The starting design is a nanobody modelled against a bacterial DUF2000 domain-containing protein.

Target sequence: MAGKLVIVVDEGLERGVAANVIGLLGISVGRHVEGIVGPDVVDASGISHRGMSTIGLPVLAADDEALNRLYQEASDHPGITVLDVTDAAVSSRDYDAYTQRLQDPERGWRPLGLALTGPRRQVDRLTGRLGLLR

Starting nanobody: QVQLQESGGGLVQPGGSLRLSCAASGFTLRWYYMSWVRQAPGEGREWVSSINGGGDFTWYADSVKGRFTIARDNVKNTLYLLMDSLKSDDTAVYYCAKYGSGRGYEGIFYWGQGTQVTVSS

Residues are numbered sequentially along each chain, not by an antibody scheme. The binder's first loop, CDR1, lies along the target helix spanning Asp64 to Asp76. Binder Trp47 and Trp59 meet a target loop at Pro105. In CDR3, Tyr99 rests against target Gly108 to Arg110, while Tyr105 covers a largely nonpolar patch of target Val17, Val90, Ser91 and Leu112.

All structures and outcomes here are computed, so each verdict comes from a prediction and not from an experiment. Each mutant is made from, and compared with, the working design, the best one so far.

## Mutant 1

What does W31Y + Y99W do to binding?

Prediction: It enhances binding, and both mutations enter the working design. In CDR1, Tyr31 still lies against target Asn68, Arg69 and Gln72, but not Glu73. Trp99 keeps the loop packing and the hydrogen bond to target Asp87, losing the one to Arg101. Binder Tyr33 gains a backbone bond at target Pro105, while binder Arg30 loses its salt bridge to Asp76. Neither mutation can be credited alone.

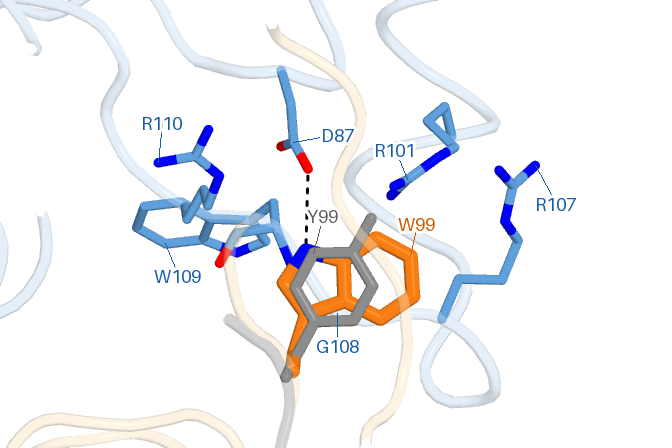
Y99W near target Asp87, Arg101 and Trp109, with the old side chain gray, the new one orange and target residues blue. These views use one predicted model apiece and draw its polar contacts as dashes; the text follows the consensus of the predictions, so the two can differ.

## Mutant 2

Does Y32Q + Y105V reduce binding to the target?

Prediction: Yes, sharply. Binder Tyr32 hydrogen-bonds to target Asp64 and Glu65, and Tyr105 covers the nonpolar patch. With both rings gone, the binder cannot be placed reliably. Valine may be too short to span the patch, though either mutation could be responsible.

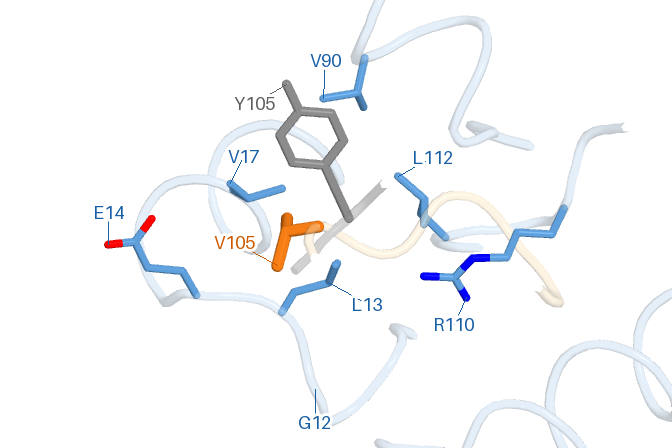
Y105V overlaid on the earlier pose, near target Val17, Val90 and Leu112.

## Mutant 3

Is binding preserved, improved or reduced following Y33E + W59Y?

Prediction: Greatly reduced, with no dependable pose. Tyr33 in CDR1 and Trp59 in CDR2 both lean on target Pro105, and Tyr33 also bonds to its backbone. Aromatic faces suit proline, so replacing one with a charge and shrinking the other plausibly weakens that packing.

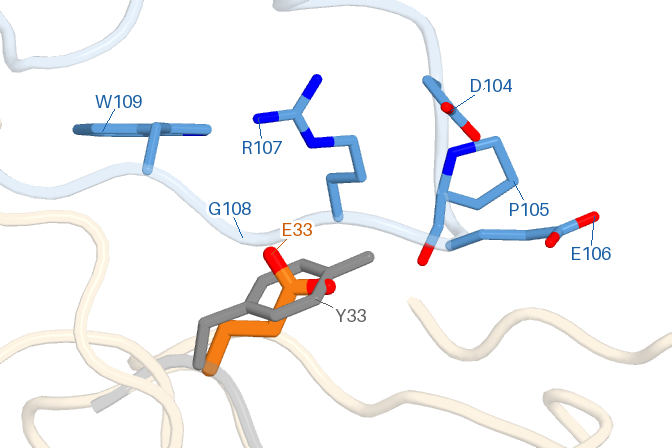
Y33E overlaid on the earlier pose, beside target Asp104 to Trp109.

## Mutant 4

How does W99Q + Y105L affect binding?

Prediction: It severely impairs binding. CDR3 gives up its rings against both the target's Gly108 to Arg110 stretch and the nonpolar patch. The new arrangement is uncertain, but glutamine and leucine probably offer too little flat surface.

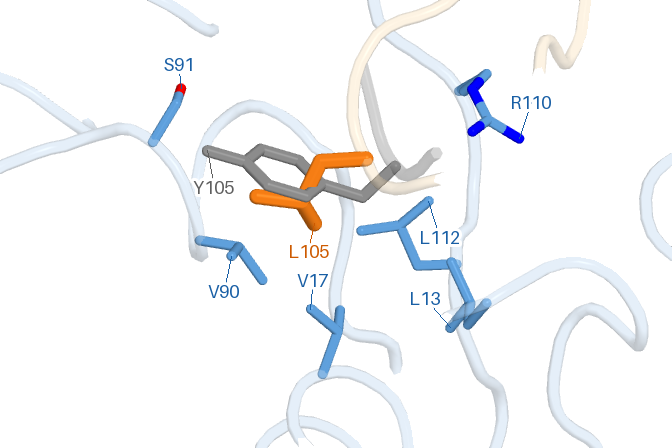
Y105L among target Val17, Val90, Ser91 and Leu112.

## Mutant 5

Does G107Y weaken binding?

Prediction: Yes, by a wide margin. Gly107 in CDR3 hydrogen-bonds to target Asp87 through its backbone. Such a close approach may leave no room for tyrosine, although the model gives no trustworthy pose to confirm this.

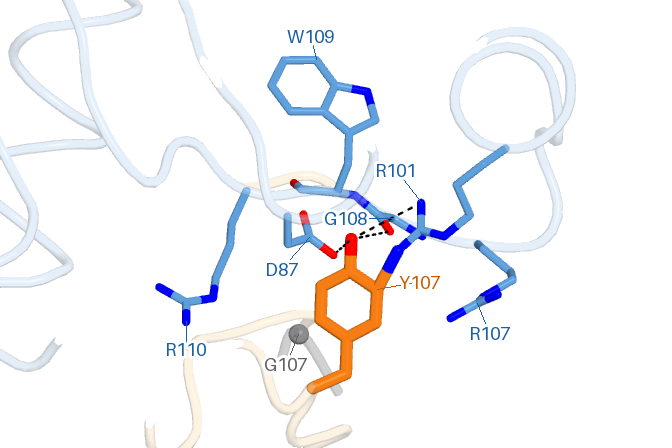
G107Y near target Asp87 and Arg101.

## Mutant 6

Does binding hold, rise or fall with Y33R + Y105W?

Prediction: It falls steeply, and the binder's placement becomes unclear. Arginine puts a positive charge where Tyr33 lies against target Arg107, and tryptophan may be too bulky for the patch that Tyr105 covers. The two effects cannot be separated.

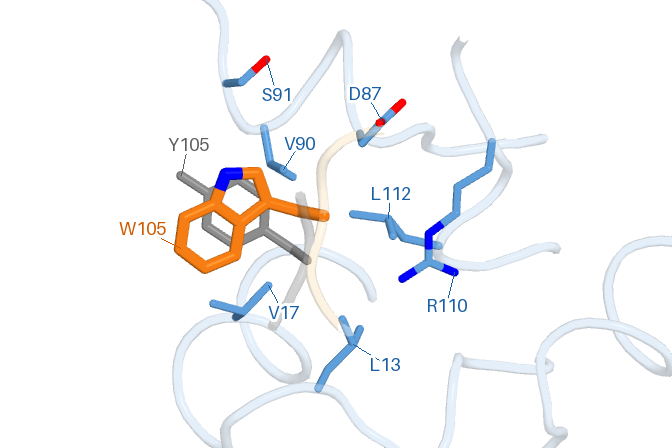
Y105W among target Val17, Val90 and Leu112.

## Mutant 7

What does F109W do to binding?

Prediction: It greatly enhances binding and joins the working design. Phe109 in CDR3 touches only target Arg107, whereas tryptophan reaches Gly108 too. The larger ring seems to cover this loop better, even though binder Tyr33 loses its own contact with Arg107.

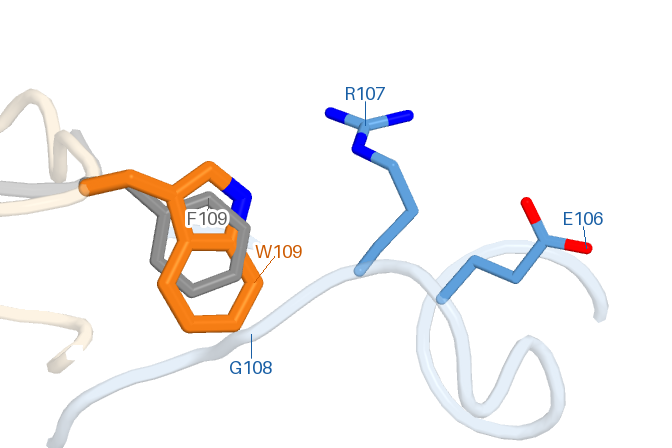
F109W beside target Glu106, Arg107 and Gly108.

## Mutant 8

Does Y105E + W109H reduce binding?

Prediction: Yes, heavily. Binder Glu105 keeps a backbone hydrogen bond to target Arg110 but leaves Val17, Val90 and Leu112, as might be expected of a charge facing nonpolar surface. Binder His109 makes no lasting contact, and Trp99 loses its bond to target Asp87. Both mutations probably contribute.

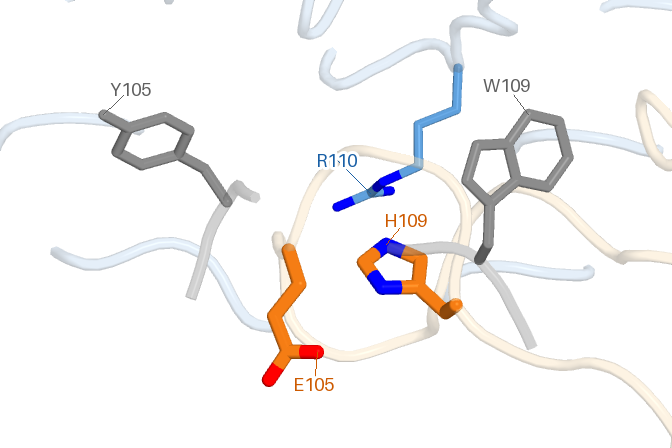
Y105E + W109H near target Arg110, with the old binder overlaid on the new pose.

## Mutant 9

Is binding preserved, improved or reduced following G54P?

Prediction: Roughly preserved, so the working design keeps Gly54. This CDR2 glycine bonds to target Gln72 through its backbone, while proline packs against the same residue. Binder Arg30 and Tyr31 also pick up contacts on that helix, and the exchange appears about even.

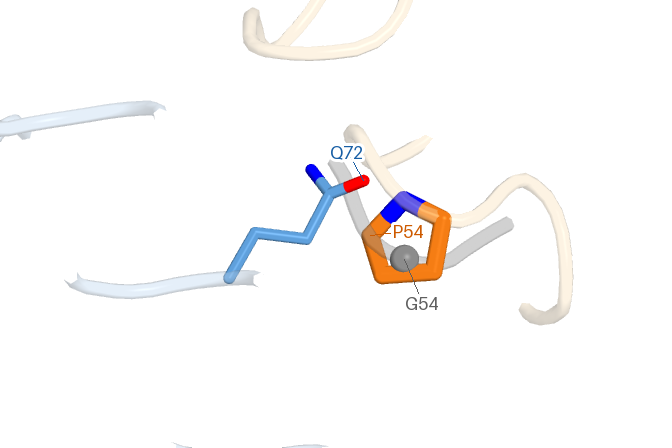
G54P beside target Gln72.

## Mutant 10

What effect does Y32A + G54P have on binding?

Prediction: It enhances binding, and both mutations are carried forward. Ala32 gives up the tyrosine's contacts with target Asp64, Glu65 and Asn68. Pro54 now rests on target Tyr71, and binder Tyr33 gains packing and a hydrogen bond at target Arg107. Since G54P alone is neutral, Y32A makes the difference, at least alongside proline. Perhaps the smaller side chain lets its neighbours settle more favorably.

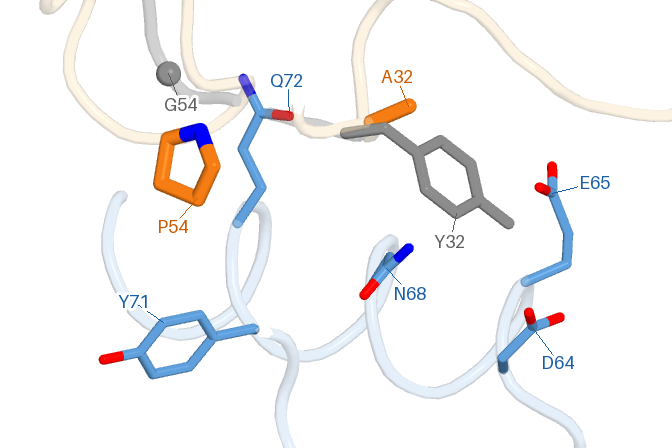
Y32A + G54P along target Asp64, Glu65, Asn68, Tyr71 and Gln72.

## Mutant 11

Does Y33G lower binding?

Prediction: Yes, drastically, leaving no reliable pose. Binder Tyr33 now bonds to the backbone of target Pro105 and Arg107 and lies against Arg107 to Trp109. Glycine has neither hydroxyl nor ring, which likely explains the loss.

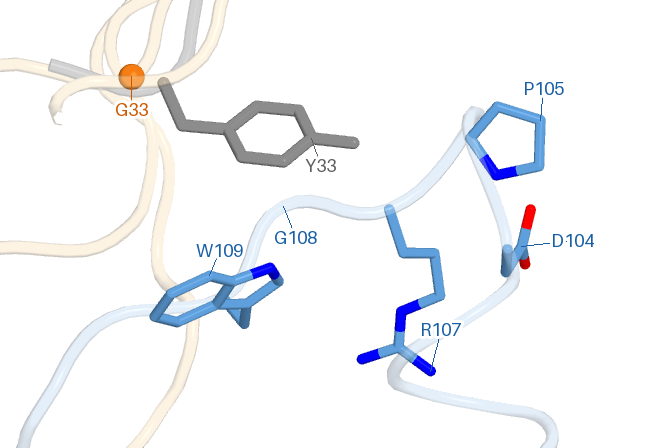
Y33G beside target Pro105, Arg107, Gly108 and Trp109.

## Mutant 12

Is binding kept, strengthened or weakened by W99I + G104L?

Prediction: Much weakened, and the model cannot settle on a placement. Isoleucine cannot reproduce the hydrogen bond from Trp99 to target Asp87. Leucine adds bulk where binder Gly104 just grazes target Leu13 and Arg110. Either could disturb CDR3.

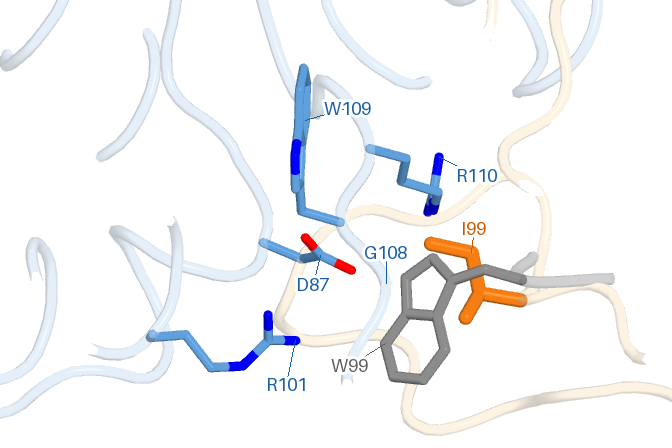
W99I overlaid on the earlier pose, near target Asp87, Trp109 and Arg110.

## Mutant 13

What does P54I + G100T do to binding?

Prediction: It strongly impairs binding. Pro54 rests on target Tyr71, while Gly100 in CDR3 only brushes target Asp64 and Arg110. Branched side chains may distort these binder loops, but the pose is too uncertain to tell.

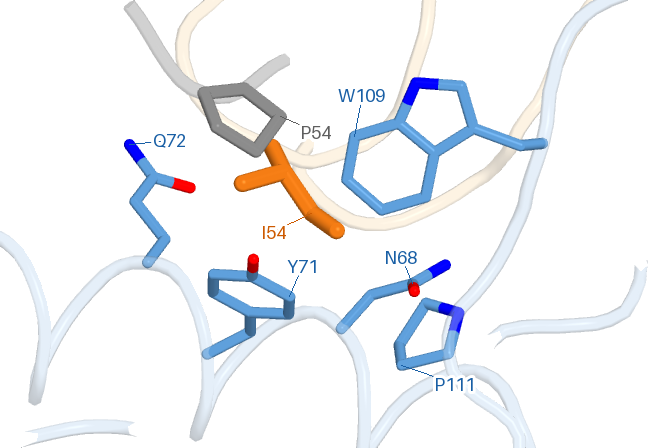
P54I near target Asn68, Tyr71 and Gln72.

## Mutant 14

Does G100N + G104A reduce binding?

Prediction: Yes, greatly, and no convincing pose emerges. Both CDR3 glycines hardly touch the target, so lost contacts do not explain the result. The loop may need backbone angles that glycine adopts most easily.

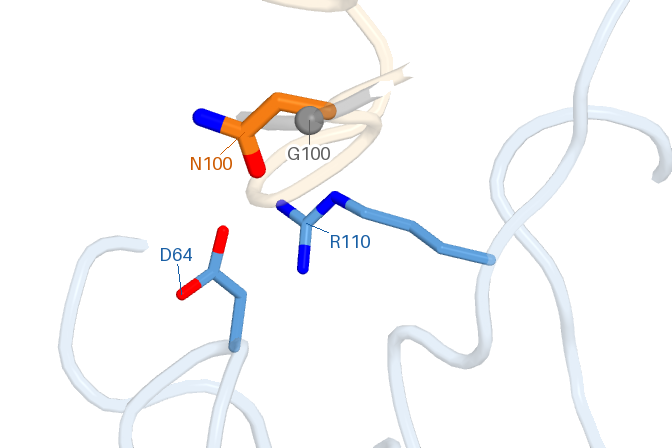
G100N overlaid on the earlier pose, near target Asp64 and Arg110.

## Mutant 15

Is binding preserved, improved or reduced following Y33Q + W99R?

Prediction: Reduced. Binder Gln33 merely skims the loop that tyrosine grips. Arg99 forms a salt bridge with target Asp87, but sits near the positive target Arg101 and Arg110 and loses packing on Gly108 and Trp109. Repulsion and lost surface probably outweigh the new bridge.

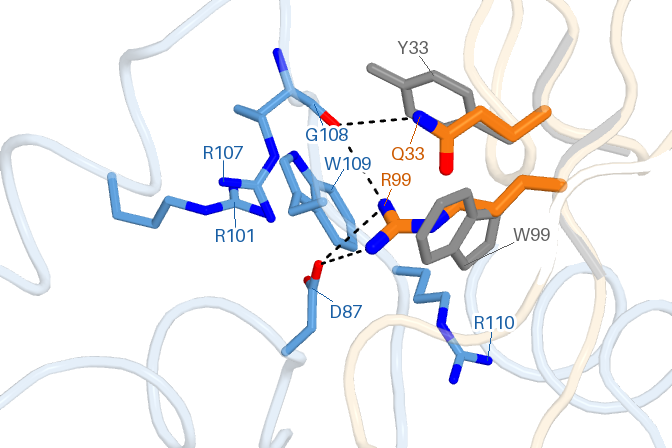
Y33Q + W99R near target Asp87, Arg101 and Arg110, with the old binder overlaid on the new pose.

## Mutant 16

How does Y31V + S101L change binding?

Prediction: It impairs binding severely, with the placement left in doubt. Binder Tyr31 lies along the target helix and now bonds to Glu73, while Ser101 in CDR3 bonds to target Asp64. Both replacements lack a hydroxyl, which presumably suits these acidic partners poorly.

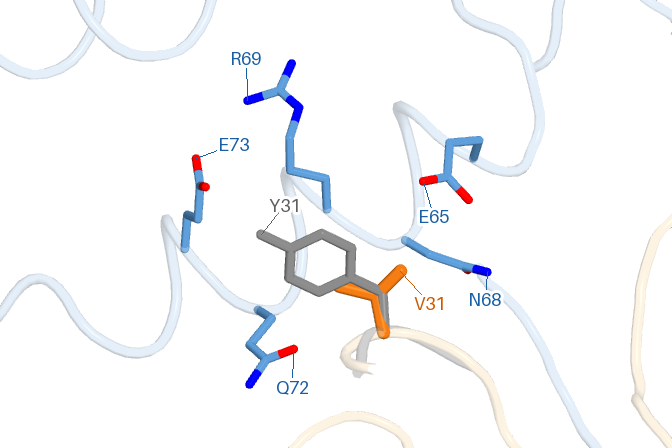
Y31V overlaid on the earlier pose, near target Asn68, Arg69, Gln72 and Glu73.

## Mutant 17

Does S35N weaken binding?

Prediction: Yes, by a large amount, and the pose becomes unreliable. Ser35 in CDR1 has no persistent target contact, so the contacts offer no explanation. Asparagine might crowd neighbouring binder residues.

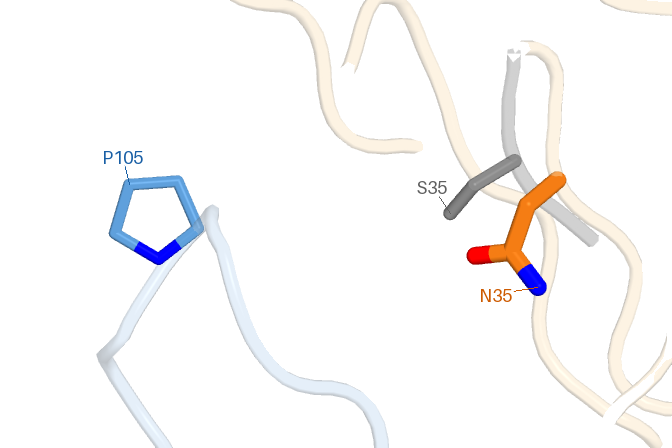
S35N with target Pro105.

## Mutant 18

Does binding hold, rise or fall with P54Y?

Prediction: It falls sharply. Pro54 fits against target Tyr71, whereas the mutant cannot be positioned with confidence. Glycine and proline are both tolerated here, suggesting that a large ring does not fit.

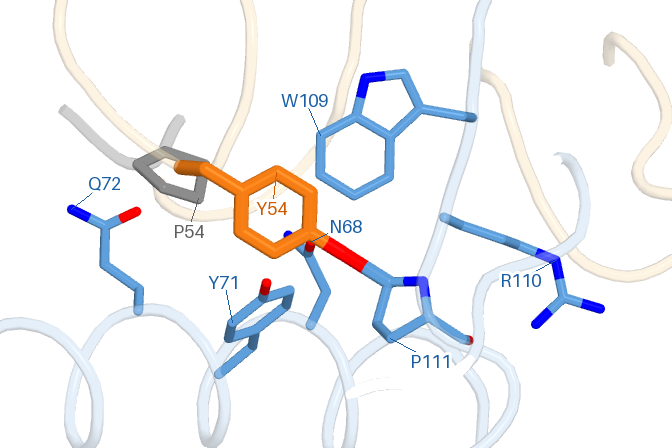
P54Y near target Asn68, Tyr71, Gln72 and Trp109.

## What the target wants

The best design overall is mutant 10, which carries W31Y + Y32A + G54P + Y99W + F109W. It has a confidently modelled interface and is predicted to bind far better than the start.

Final nanobody: QVQLQESGGGLVQPGGSLRLSCAASGFTLRYAYMSWVRQAPGEGREWVSSINGPGDFTWYADSVKGRFTIARDNVKNTLYLLMDSLKSDDTAVYYCAKWGSGRGYEGIWYWGQGTQVTVSS

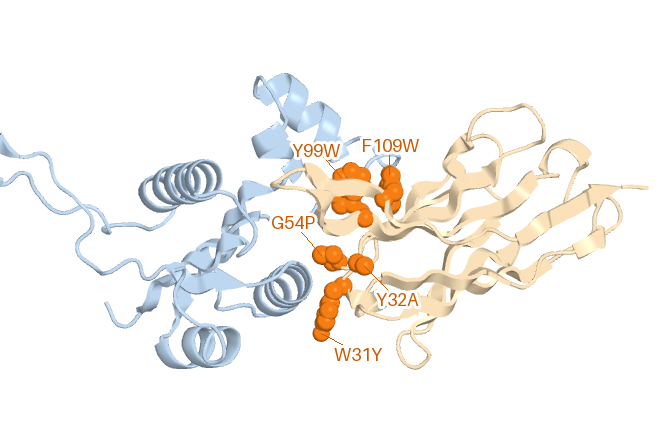
The final complex, with the target pale blue, the binder pale orange and side chains that differ from the start as orange spheres.

The predictions favor aromatic side chains around the target loop from Pro105 to Arg110. Single mutations support binder Tyr33, which bonds to the loop's backbone, and binder Trp109, which covers target Arg107 and Gly108. Binder Trp47, Trp59 and Trp99 complete this grip, with Trp99 also bonding to target Asp87. Binder Tyr105 suits the nonpolar patch, although its replacements all come paired with other mutations.

Along the target helix, the favored design offers polar partners to acidic residues: binder Thr28 for Glu65, Tyr31 for Glu73, and Lys98 and Ser101 for Asp64. Compact Ala32 and Pro54 do well together, despite the hydrogen bonds they give up.

The predictions disfavor extra bulk at binder positions 35 and 107, a large ring at 54, and replacing the glycines at 100 and 104 together. Every mutant that puts a charge in place of the binder's rings at 33, 99 or 105 is also predicted to bind more weakly, even when it gains a salt bridge.